The target is a protein from Nocardiopsis gilva that contains a BetI-type transcriptional repressor C-terminal domain. Its binding site is a largely helical surface on which a hydrophobic patch is bordered by charged side chains.

Target sequence: MKRQPPATGALSVSWILLPVGGRGCQYHFKNRRGLLAGAMAYVDERATRYTTPSAEGTGDESGSGRDGSAADLLREIVLREVQDTPEVRGNSAVWGEMRAAAVFDASLRPLVAEATGRWNAALAAIIRDGQSDGSVPSGVDPARAAARLTTMIEGVSSRWLAGVMTTDEAHALLRDAVDAL

Starting minibinder, 69 residues: GKLEEFKEQAEEFKEEAKERLRNNEDGDEEVREEIISELLEKVLSYGFENGIPMEAIALALRLLRYLKQ

A model of the two together, with the target as the first chain:
């Protein structure tokens, strides 16, 4: 049985910004771009934790991680982007600040593009799994569908944080978007 | 609380950085980048050490926007 890749692989900047230790970012980043890359990696790692369903809570007996279809997994991941907790609200708000900063600071745009690309690729992979298991139509373009979903999540999140819609309203919009695949 | 203490400390960091920027009479870009990077590092370090990392990241991004002309 093959081990999971290490959580901190050669690429993990979140190790540098661990809450314990206090000096993580000082030793590895001497300029603004490096400091912000580390900060955003920390934010991305937190989002991965709160959007990834736990195998312990699914009731899956096979050890494959789920009872339902890939479309069901996709729906759960998308809905978990909006949770009325300080952790999720704070994480979403920081992403909003980063996107706004990249509008005025071109040096930040590669950081946003790389993170968005990884997010799109992750959702596209789940959509392709859904095509394999029959829960997503074969005519769907996984990359375009993923990009539409992440775009919708960003817009919904921005309005939800600004108080334009409730958590339940945000979930209804996101659920509709996933179900319309 | 910690958020109020952070805001007070961050204001002091910001004012110190502004003074250093004013004292950069030659407009040396490398010196300017060092001043900004040190400000961001102070803000981020303080927030992470005090358990308010998201607030620190958000403020760091806003300070970047504020200090760009």
């Amino acid at each position: 049985m093959k081990r999971q890749p290490p959580a901190t692989g050669a690429l993990s900047v979140s190790w540098i910004l661990l809450p314990v230790g206090g000096r993580g970012c000082q030793y590895h980043f001497k300029n603004r771009r490096g400091l912000l890359a580390g900060a955003m990696a920390y934010v991305d790692e937190r989002a991965t934790r709160y959007t990834t369903p736990s195998a312990e809570g699914t009731g899956d007996e096979s050890g494959s991680g789920r009872d339902g279809s890939a479309a069901d997994l996709l729906r759960e991941i998308v809905l978990r982007e909006v949770q009325d907790t300080p952790e999720v609200r704070g994480n979403s708000a920081v992403w909003g600040e980063m996107r706004a900063a990249a509008v005025f600071d071109a040096s930040l745009r590669p950081l946003v593009a790389e993170a968005t690309g990884r997010w799109n690729a992750a959702l596209a992979a789940i959509i392709r799994d859904g095509q394999s298991d029959g829960s997503v139509p074969s005519g769907v373009d996984p990359a375009r569908a993923a990009a539409r979903l992440t775009t919708m999540i960003e817009g919904v999140s921005s309005r939800w944080l600004a108080g334009v819609m409730t958590t339940d309203e945000a979930h209804a919009l996101l659920r509709d978007a996933v179900d319309a695949l | 609380g910690k958020l109020e203490e952070f805001k007070e400390q961050a204001e002091e960091f910001k004012e110190e950085a502004k003074e250093r920027l004013r004292n950069n009479e030659d407009g040396d870009e490398e010196v300017r980048e060092e001043i900004i990077s040190e400000l961001l590092e102070k803000v981020l370090s303080y927030g992470f050490e005090n358990g308010i990392p998201m607030e620190a990241i958000a403020l760091a991004l806003r300070l970047l926007r504020y200090l760009k002309q």

The binder's second helix lies against target R32, L35 and Y42, while its third crosses A39, V94 and M98 and forms salt bridges with E97 and D105. All structures and binding outcomes described here are computed, and none has been measured. Each mutant is built on and compared with the best design so far, called the template.

The first mutant combines S37→D and E41→L in helix 2. Binder S37 touches target N31 and hydrogen-bonds to the backbone of R32, while E41 rests on target L35. If the binder takes on both mutations, its engagement with the target is predicted to be enhanced, and this mutant becomes the template. In a shifted pose, D37 forms a salt bridge with target R32, binder E33 gains a backbone hydrogen bond to the same arginine, and L41 stays on target L35. The added charge pair is a plausible cause, although the mutations are not separated.

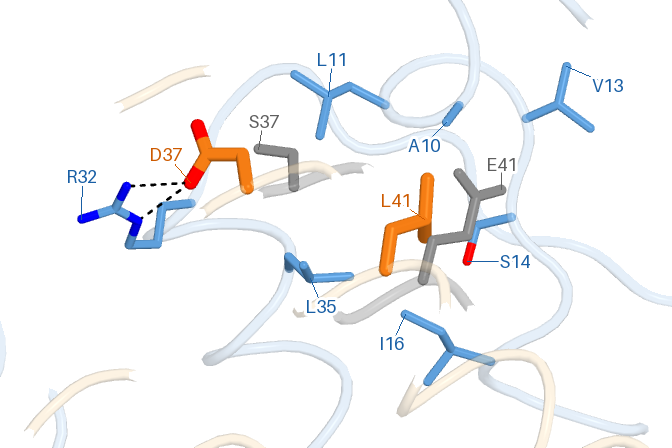
S37→D and E41→L near target R32 and L35, with old side chains in gray, new ones in orange and target residues in blue. Here and below, any dashes link polar atoms that lie close in one sampled model; some don't hold up in repeat predictions, and the text doesn't count them.

L41→M replaces the leucine lying on target L35. Introducing it is expected to leave binding essentially intact, and the template is kept. Methionine only grazes target V13 and L35, which suggests that close packing here contributes little.

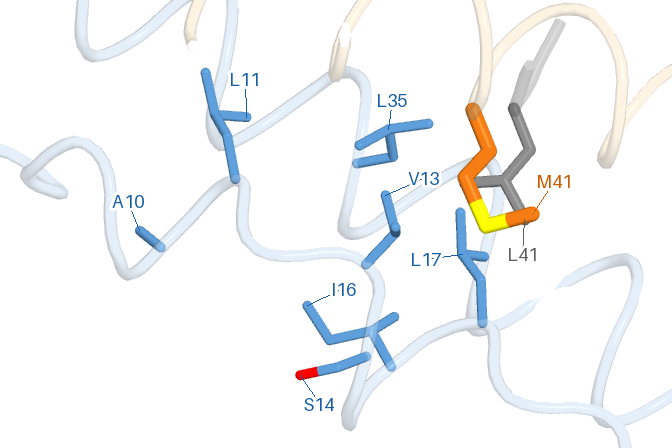
L41→M beside target V13 and L35.

In helix 3, M54→H changes a residue that touches target Y42, V43, R46, G90, N91 and V94. The predicted result is a gain in binding, and H54 is carried forward. Histidine leaves Y42, V43 and R46, reaches target E87 and hydrogen-bonds to N91. As the pose adjusts, binder F48 meets target A39 and binder A58 meets target E97. A ring that can both pack and hydrogen-bond probably suits this partly polar surface better than methionine does.

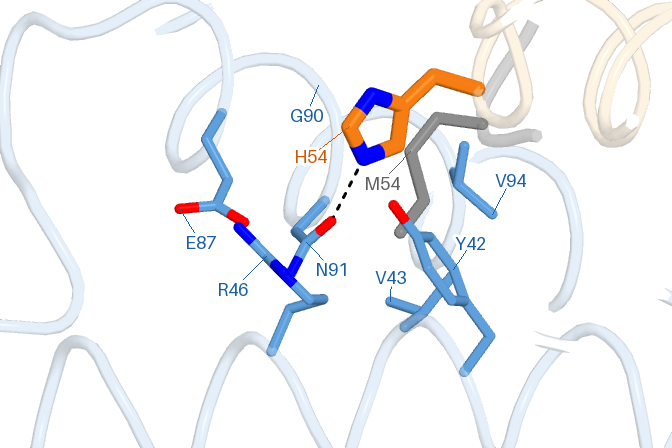
M54→H among target Y42, E87, N91 and V94.

L40→A shortens a helix 2 residue lying on target R32, and is paired with A58→M, which enlarges a helix 3 residue against target E97. For predicted binding, the pair is strongly detrimental and is discarded. A40 only brushes target L35, M58 reaches target V94 as well as E97, and R32 loses its backbone hydrogen bond with binder E33 and its packing with I36. Reduced support around the arginine, crowding at position 58, or both may be responsible.

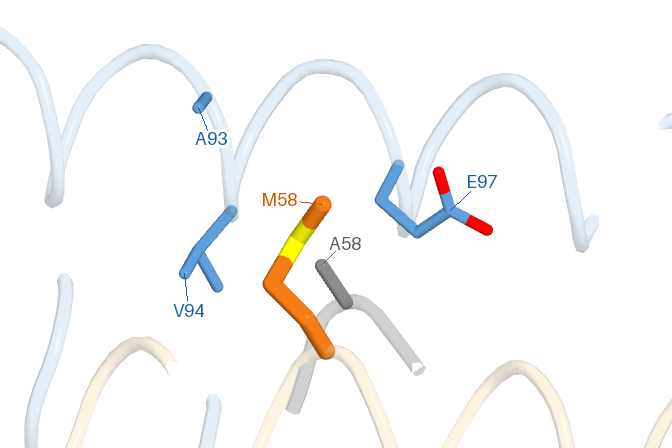
A58→M beside target A93, V94 and E97.

D37→H and E38→Q alter neighbours in helix 2. D37 touches target L11 and pairs with R32, whereas E38 has no stable partner. Incorporating them is predicted to reduce affinity, so the template stands. H37 turns to target F29 and N31, hydrogen-bonding to the F29 backbone, but this apparently cannot replace the salt bridge.

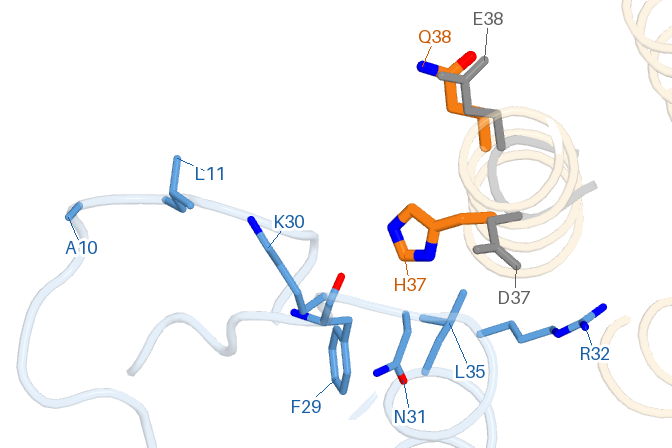
D37→H and E38→Q with target F29, N31 and R32.

F48→I exchanges the helix 2 ring that rests on target L18, A39 and Y42 for a branched side chain. With this mutation, modelled engagement is impaired, and F48 is retained. The pose shifts and isoleucine touches target W15 instead, probably because it cannot span A39 and Y42 as the ring does.

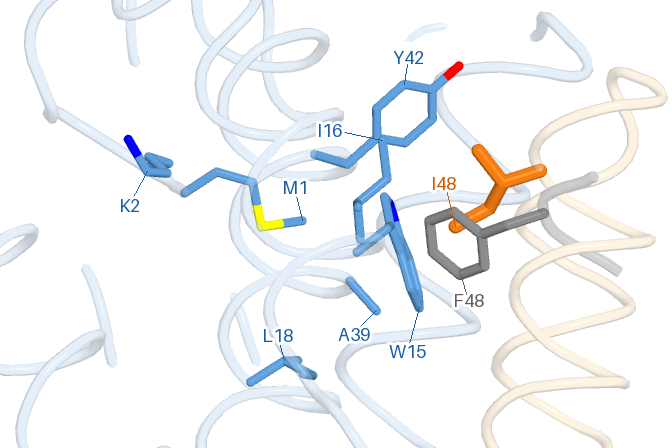
F48→I with target W15, L18, A39 and Y42.

L64→I moves the branch point of a helix 3 side chain that contacts target R32 and L108. Introducing it is predicted to lower binding, and it is not adopted. I64 keeps R32 and trades L108 for target L36, while binder L61 gains target A101. These contacts do not explain the loss, though isoleucine's lower helix propensity may contribute.

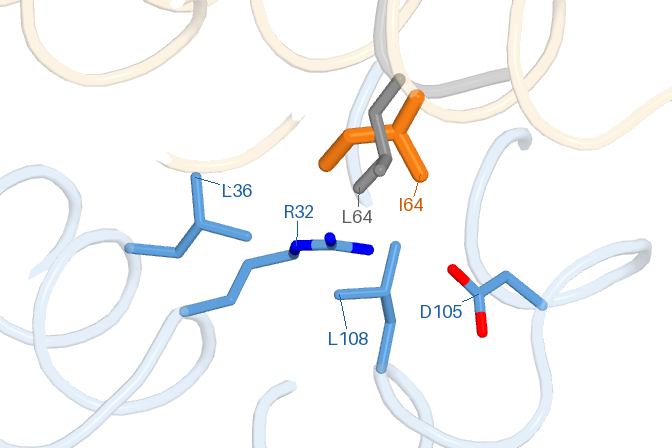
L64→I near target R32, L36 and L108.

L44→Q places an amide where a helix 2 leucine lies against target L35. The computed outcome is a large loss of binding, and leucine stays. The mutant cannot be placed reliably on the target, so its contacts are unknown. A polar group may disrupt hydrophobic packing at the interface or within the binder itself.

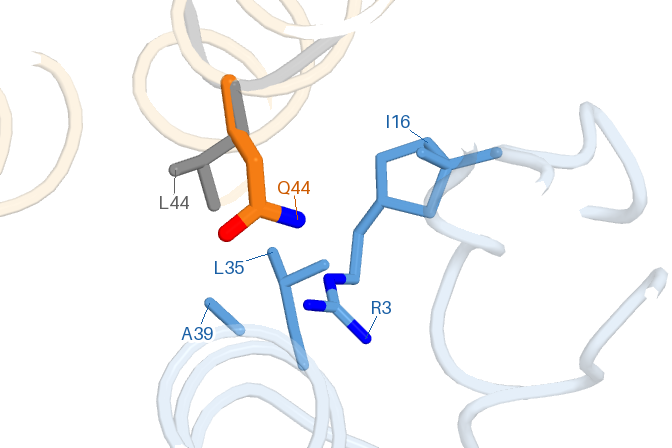
L44→Q laid onto the template's pose, near target L35 and A39.

E34→D and E49→K both fall in helix 2, where E34 grazes target G9 and E49 makes no lasting contact. For binding, the pair is predicted to be neutral, leaving the template unchanged. Neither new residue engages the target steadily, which probably explains why even a charge reversal is tolerated.

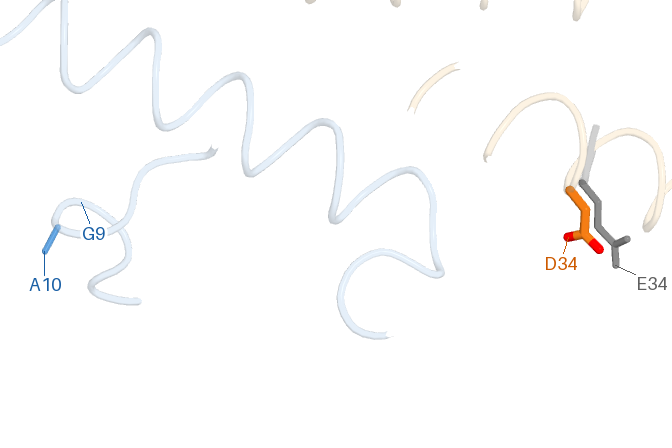
E34→D near target G9 and A10.

E49→W changes the same free position, now together with I57→M, whose helix 3 isoleucine sits on target A39, M40 and V94. Incorporating both is expected to reduce affinity sharply, and neither is kept. W49 contacts target residues R3 to P6, and M57 retains the isoleucine's partners. The pose shifts, however, separating binder A58 from target E97 and breaking the salt bridge between binder K68 and target D105. Either the bulky tryptophan or the more flexible methionine could be disturbing the fit.

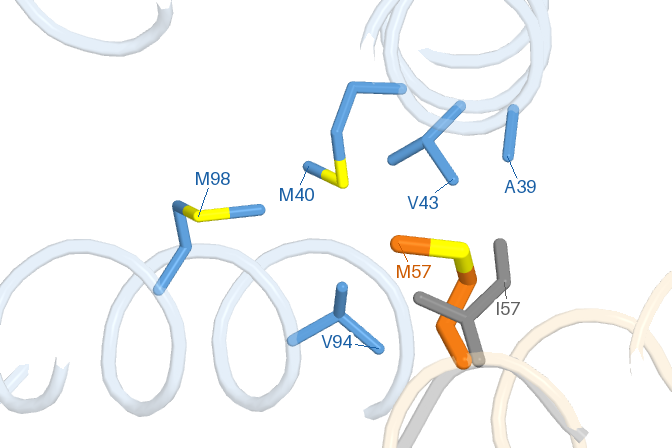
I57→M against target A39, M40 and V94.

F48→L puts leucine in place of the ring on target L18, A39 and Y42. If the binder takes it on, predicted engagement is severely impaired, and the template stands. L48 touches target L17 instead, and contacts gained elsewhere, including a salt bridge from binder R65 to target E97, do not compensate. Both aliphatic replacements lose A39 and Y42, suggesting that hydrophobicity alone is insufficient here.

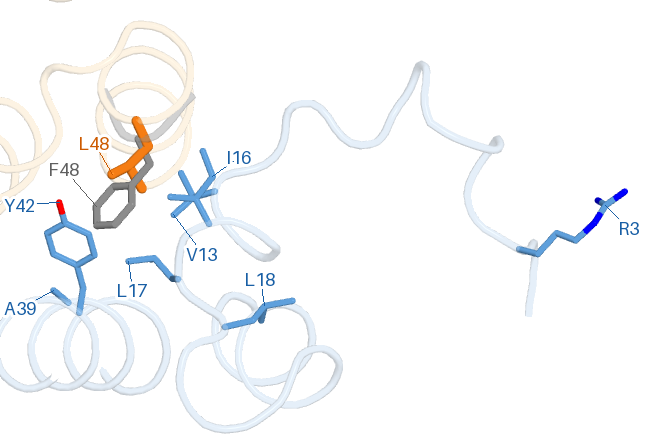
F48→L with target L17, A39 and Y42.

S45→D adds a charge at a helix 2 position that only skims target I16. Introducing it leaves predicted binding about the same, and serine is retained. Aspartate finds no steady partner, consistent with a peripheral position.

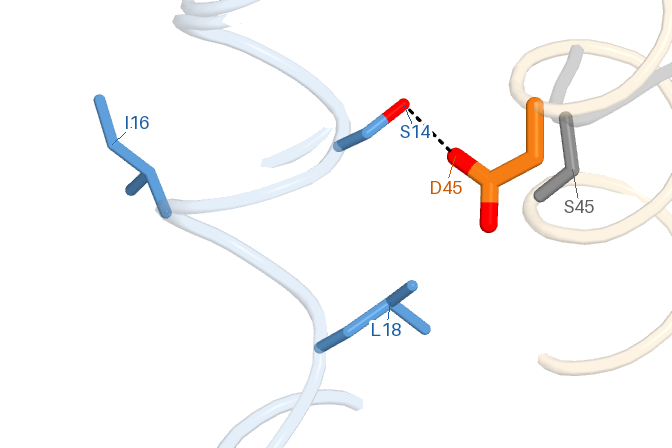
S45→D near target S14, I16 and L18.

E33→K reverses the charge of a helix 2 residue that forms a salt bridge and a backbone hydrogen bond with target R32, while A58→H enlarges the alanine against target E97. The prediction is a loss of binding, so both are dropped. H58 hydrogen-bonds to E97 and touches target A93 and V94, but K33 moves to target F29 and binder I36 also leaves R32. Repulsion from the arginine is a likely factor, although a cost of bulk at position 58 cannot be excluded.

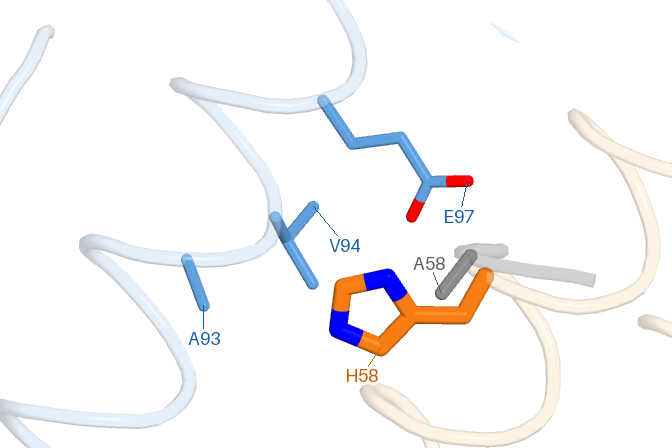
A58→H beside target A93, V94 and E97.

E49→M substitutes a nonpolar side chain for a helix 2 glutamate that has no lasting partner on the target. For binding, the mutation is predicted to be neutral, and glutamate stays in the template. Methionine also makes no stable contact, so, like lysine at this position, it probably has little influence on the interface.

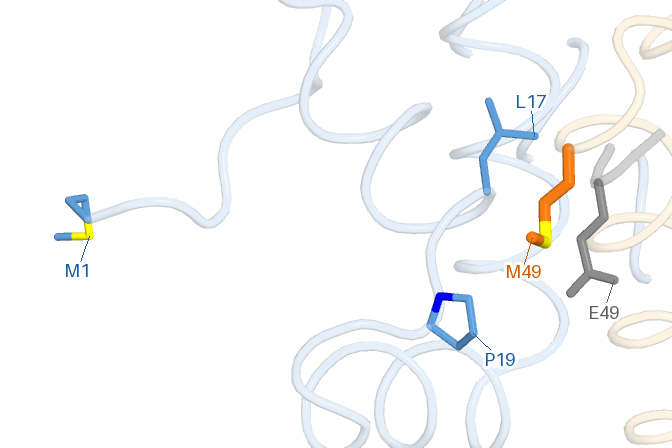
E49→M near target M1, L17 and P19.

D37→E lengthens the acid paired with target R32, and P53→A replaces the helix 3 proline on target Y42. Incorporating the combination reduces modelled affinity, and it is set aside. A53 still touches Y42, whereas E37 lies against target N31 and R32 without a salt bridge, and binder E33 loses its backbone hydrogen bond. The charge pair may depend on aspartate's shorter reach, though proline's rigidity could also matter.

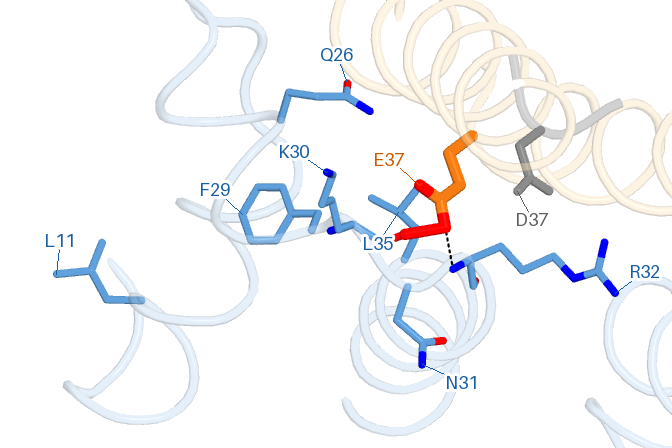
D37→E near target N31 and R32.

E38→R changes a helix 2 residue with no stable contact, and I57→L reshapes the side chain on target A39, M40 and V94. If the binder takes on both, its engagement is predicted to be impaired, and the template is kept. R38 remains free and L57 has the same partners in a shifted pose, so the contacts offer no clear explanation. A preference for isoleucine's shape would fit both mutants at position 57, but neither isolates it.

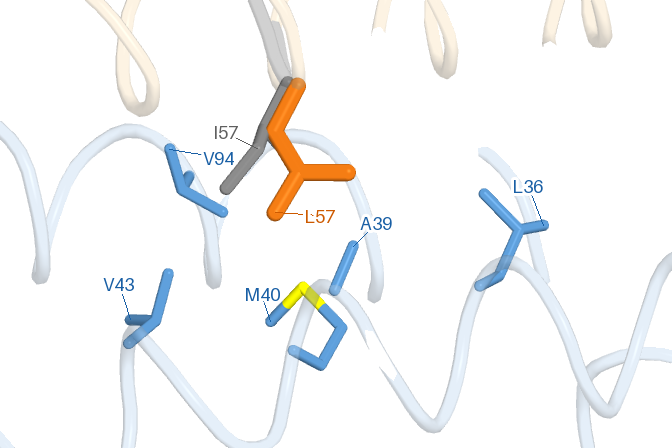
I57→L against target A39, M40 and V94.

G51→A alters a loop residue without a steady partner, and R65→L replaces the helix 3 arginine lying on target F104. Introducing them is expected to leave binding essentially intact, and the template does not change. A51 stays free and L65 touches target A101, perhaps exchanging one modest packing contact for another.

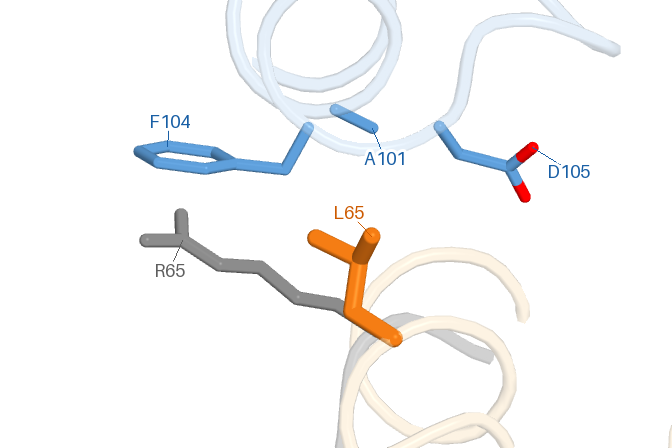
R65→L near target A101, F104 and D105.

G1→S changes the binder's first residue, which has no stable contact, and L41→E restores glutamate where leucine now touches target L11, I16 and L35. The prediction for this pair is a gain in binding, and the mutant becomes the template. S1 remains free and E41 only brushes L35, so the contacts do not account for the gain. Glutamate may suit a partly exposed position, which would also point to D37 as the useful mutation in the first mutant.

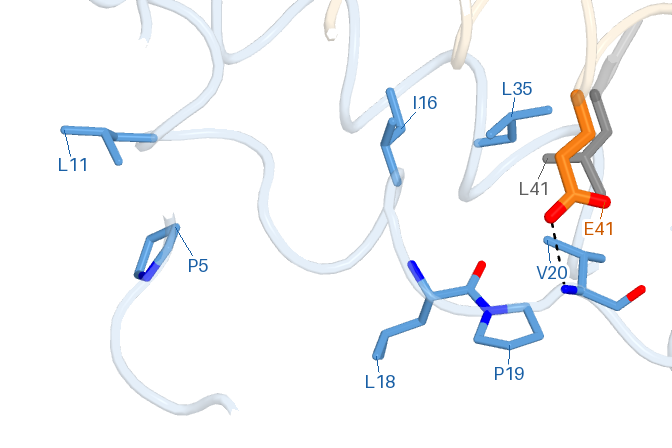
L41→E near target L11, I16 and L35.

This mutant is the best design overall. It differs from the start by G1→S, S37→D and M54→H, and is predicted to bind far better, through a confidently modelled interface.

Final sequence: SKLEEFKEQAEEFKEEAKERLRNNEDGDEEVREEIIDELLEKVLSYGFENGIPHEAIALALRLLRYLKQ

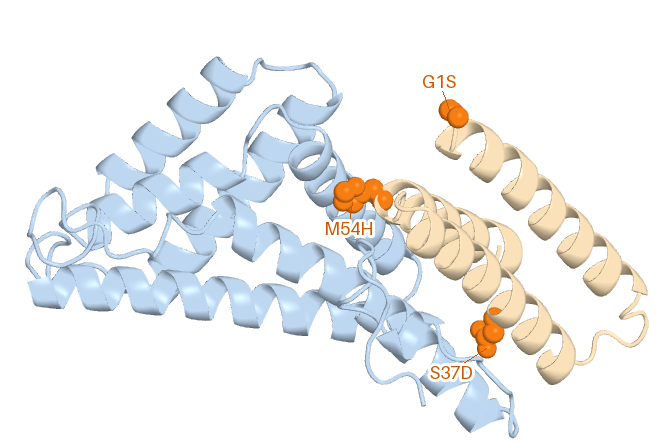
The final complex, with the target in pale blue, the binder in pale orange and side chains that differ from the start as orange spheres.

The predictions favor a binder that surrounds target R32 with acidic and nonpolar side chains: E33 and the short D37 supply salt bridges, while L40 and L64 pack alongside. Across the hydrophobic patch, they favor leucine at binder position 44 against target L35, an aromatic ring at 48 against A39 and Y42, and probably isoleucine at 57 against A39, M40 and V94. Histidine at 54 adds hydrogen bonding to target N91. Binder L61 packs against target E97 and M98, and binder R62 and K68 pair with target E97 and D105, although these positions are untested.

Binder positions 34, 41, 45, 51 and 65 appear more permissive, as does 49 with lysine or methionine. The predictions disfavor a polar residue at 44, aliphatic replacements at 48 and isoleucine at 64. On the weaker evidence of paired mutations, they also disfavor bulk at 58 and changes that strip charge or packing from around target R32.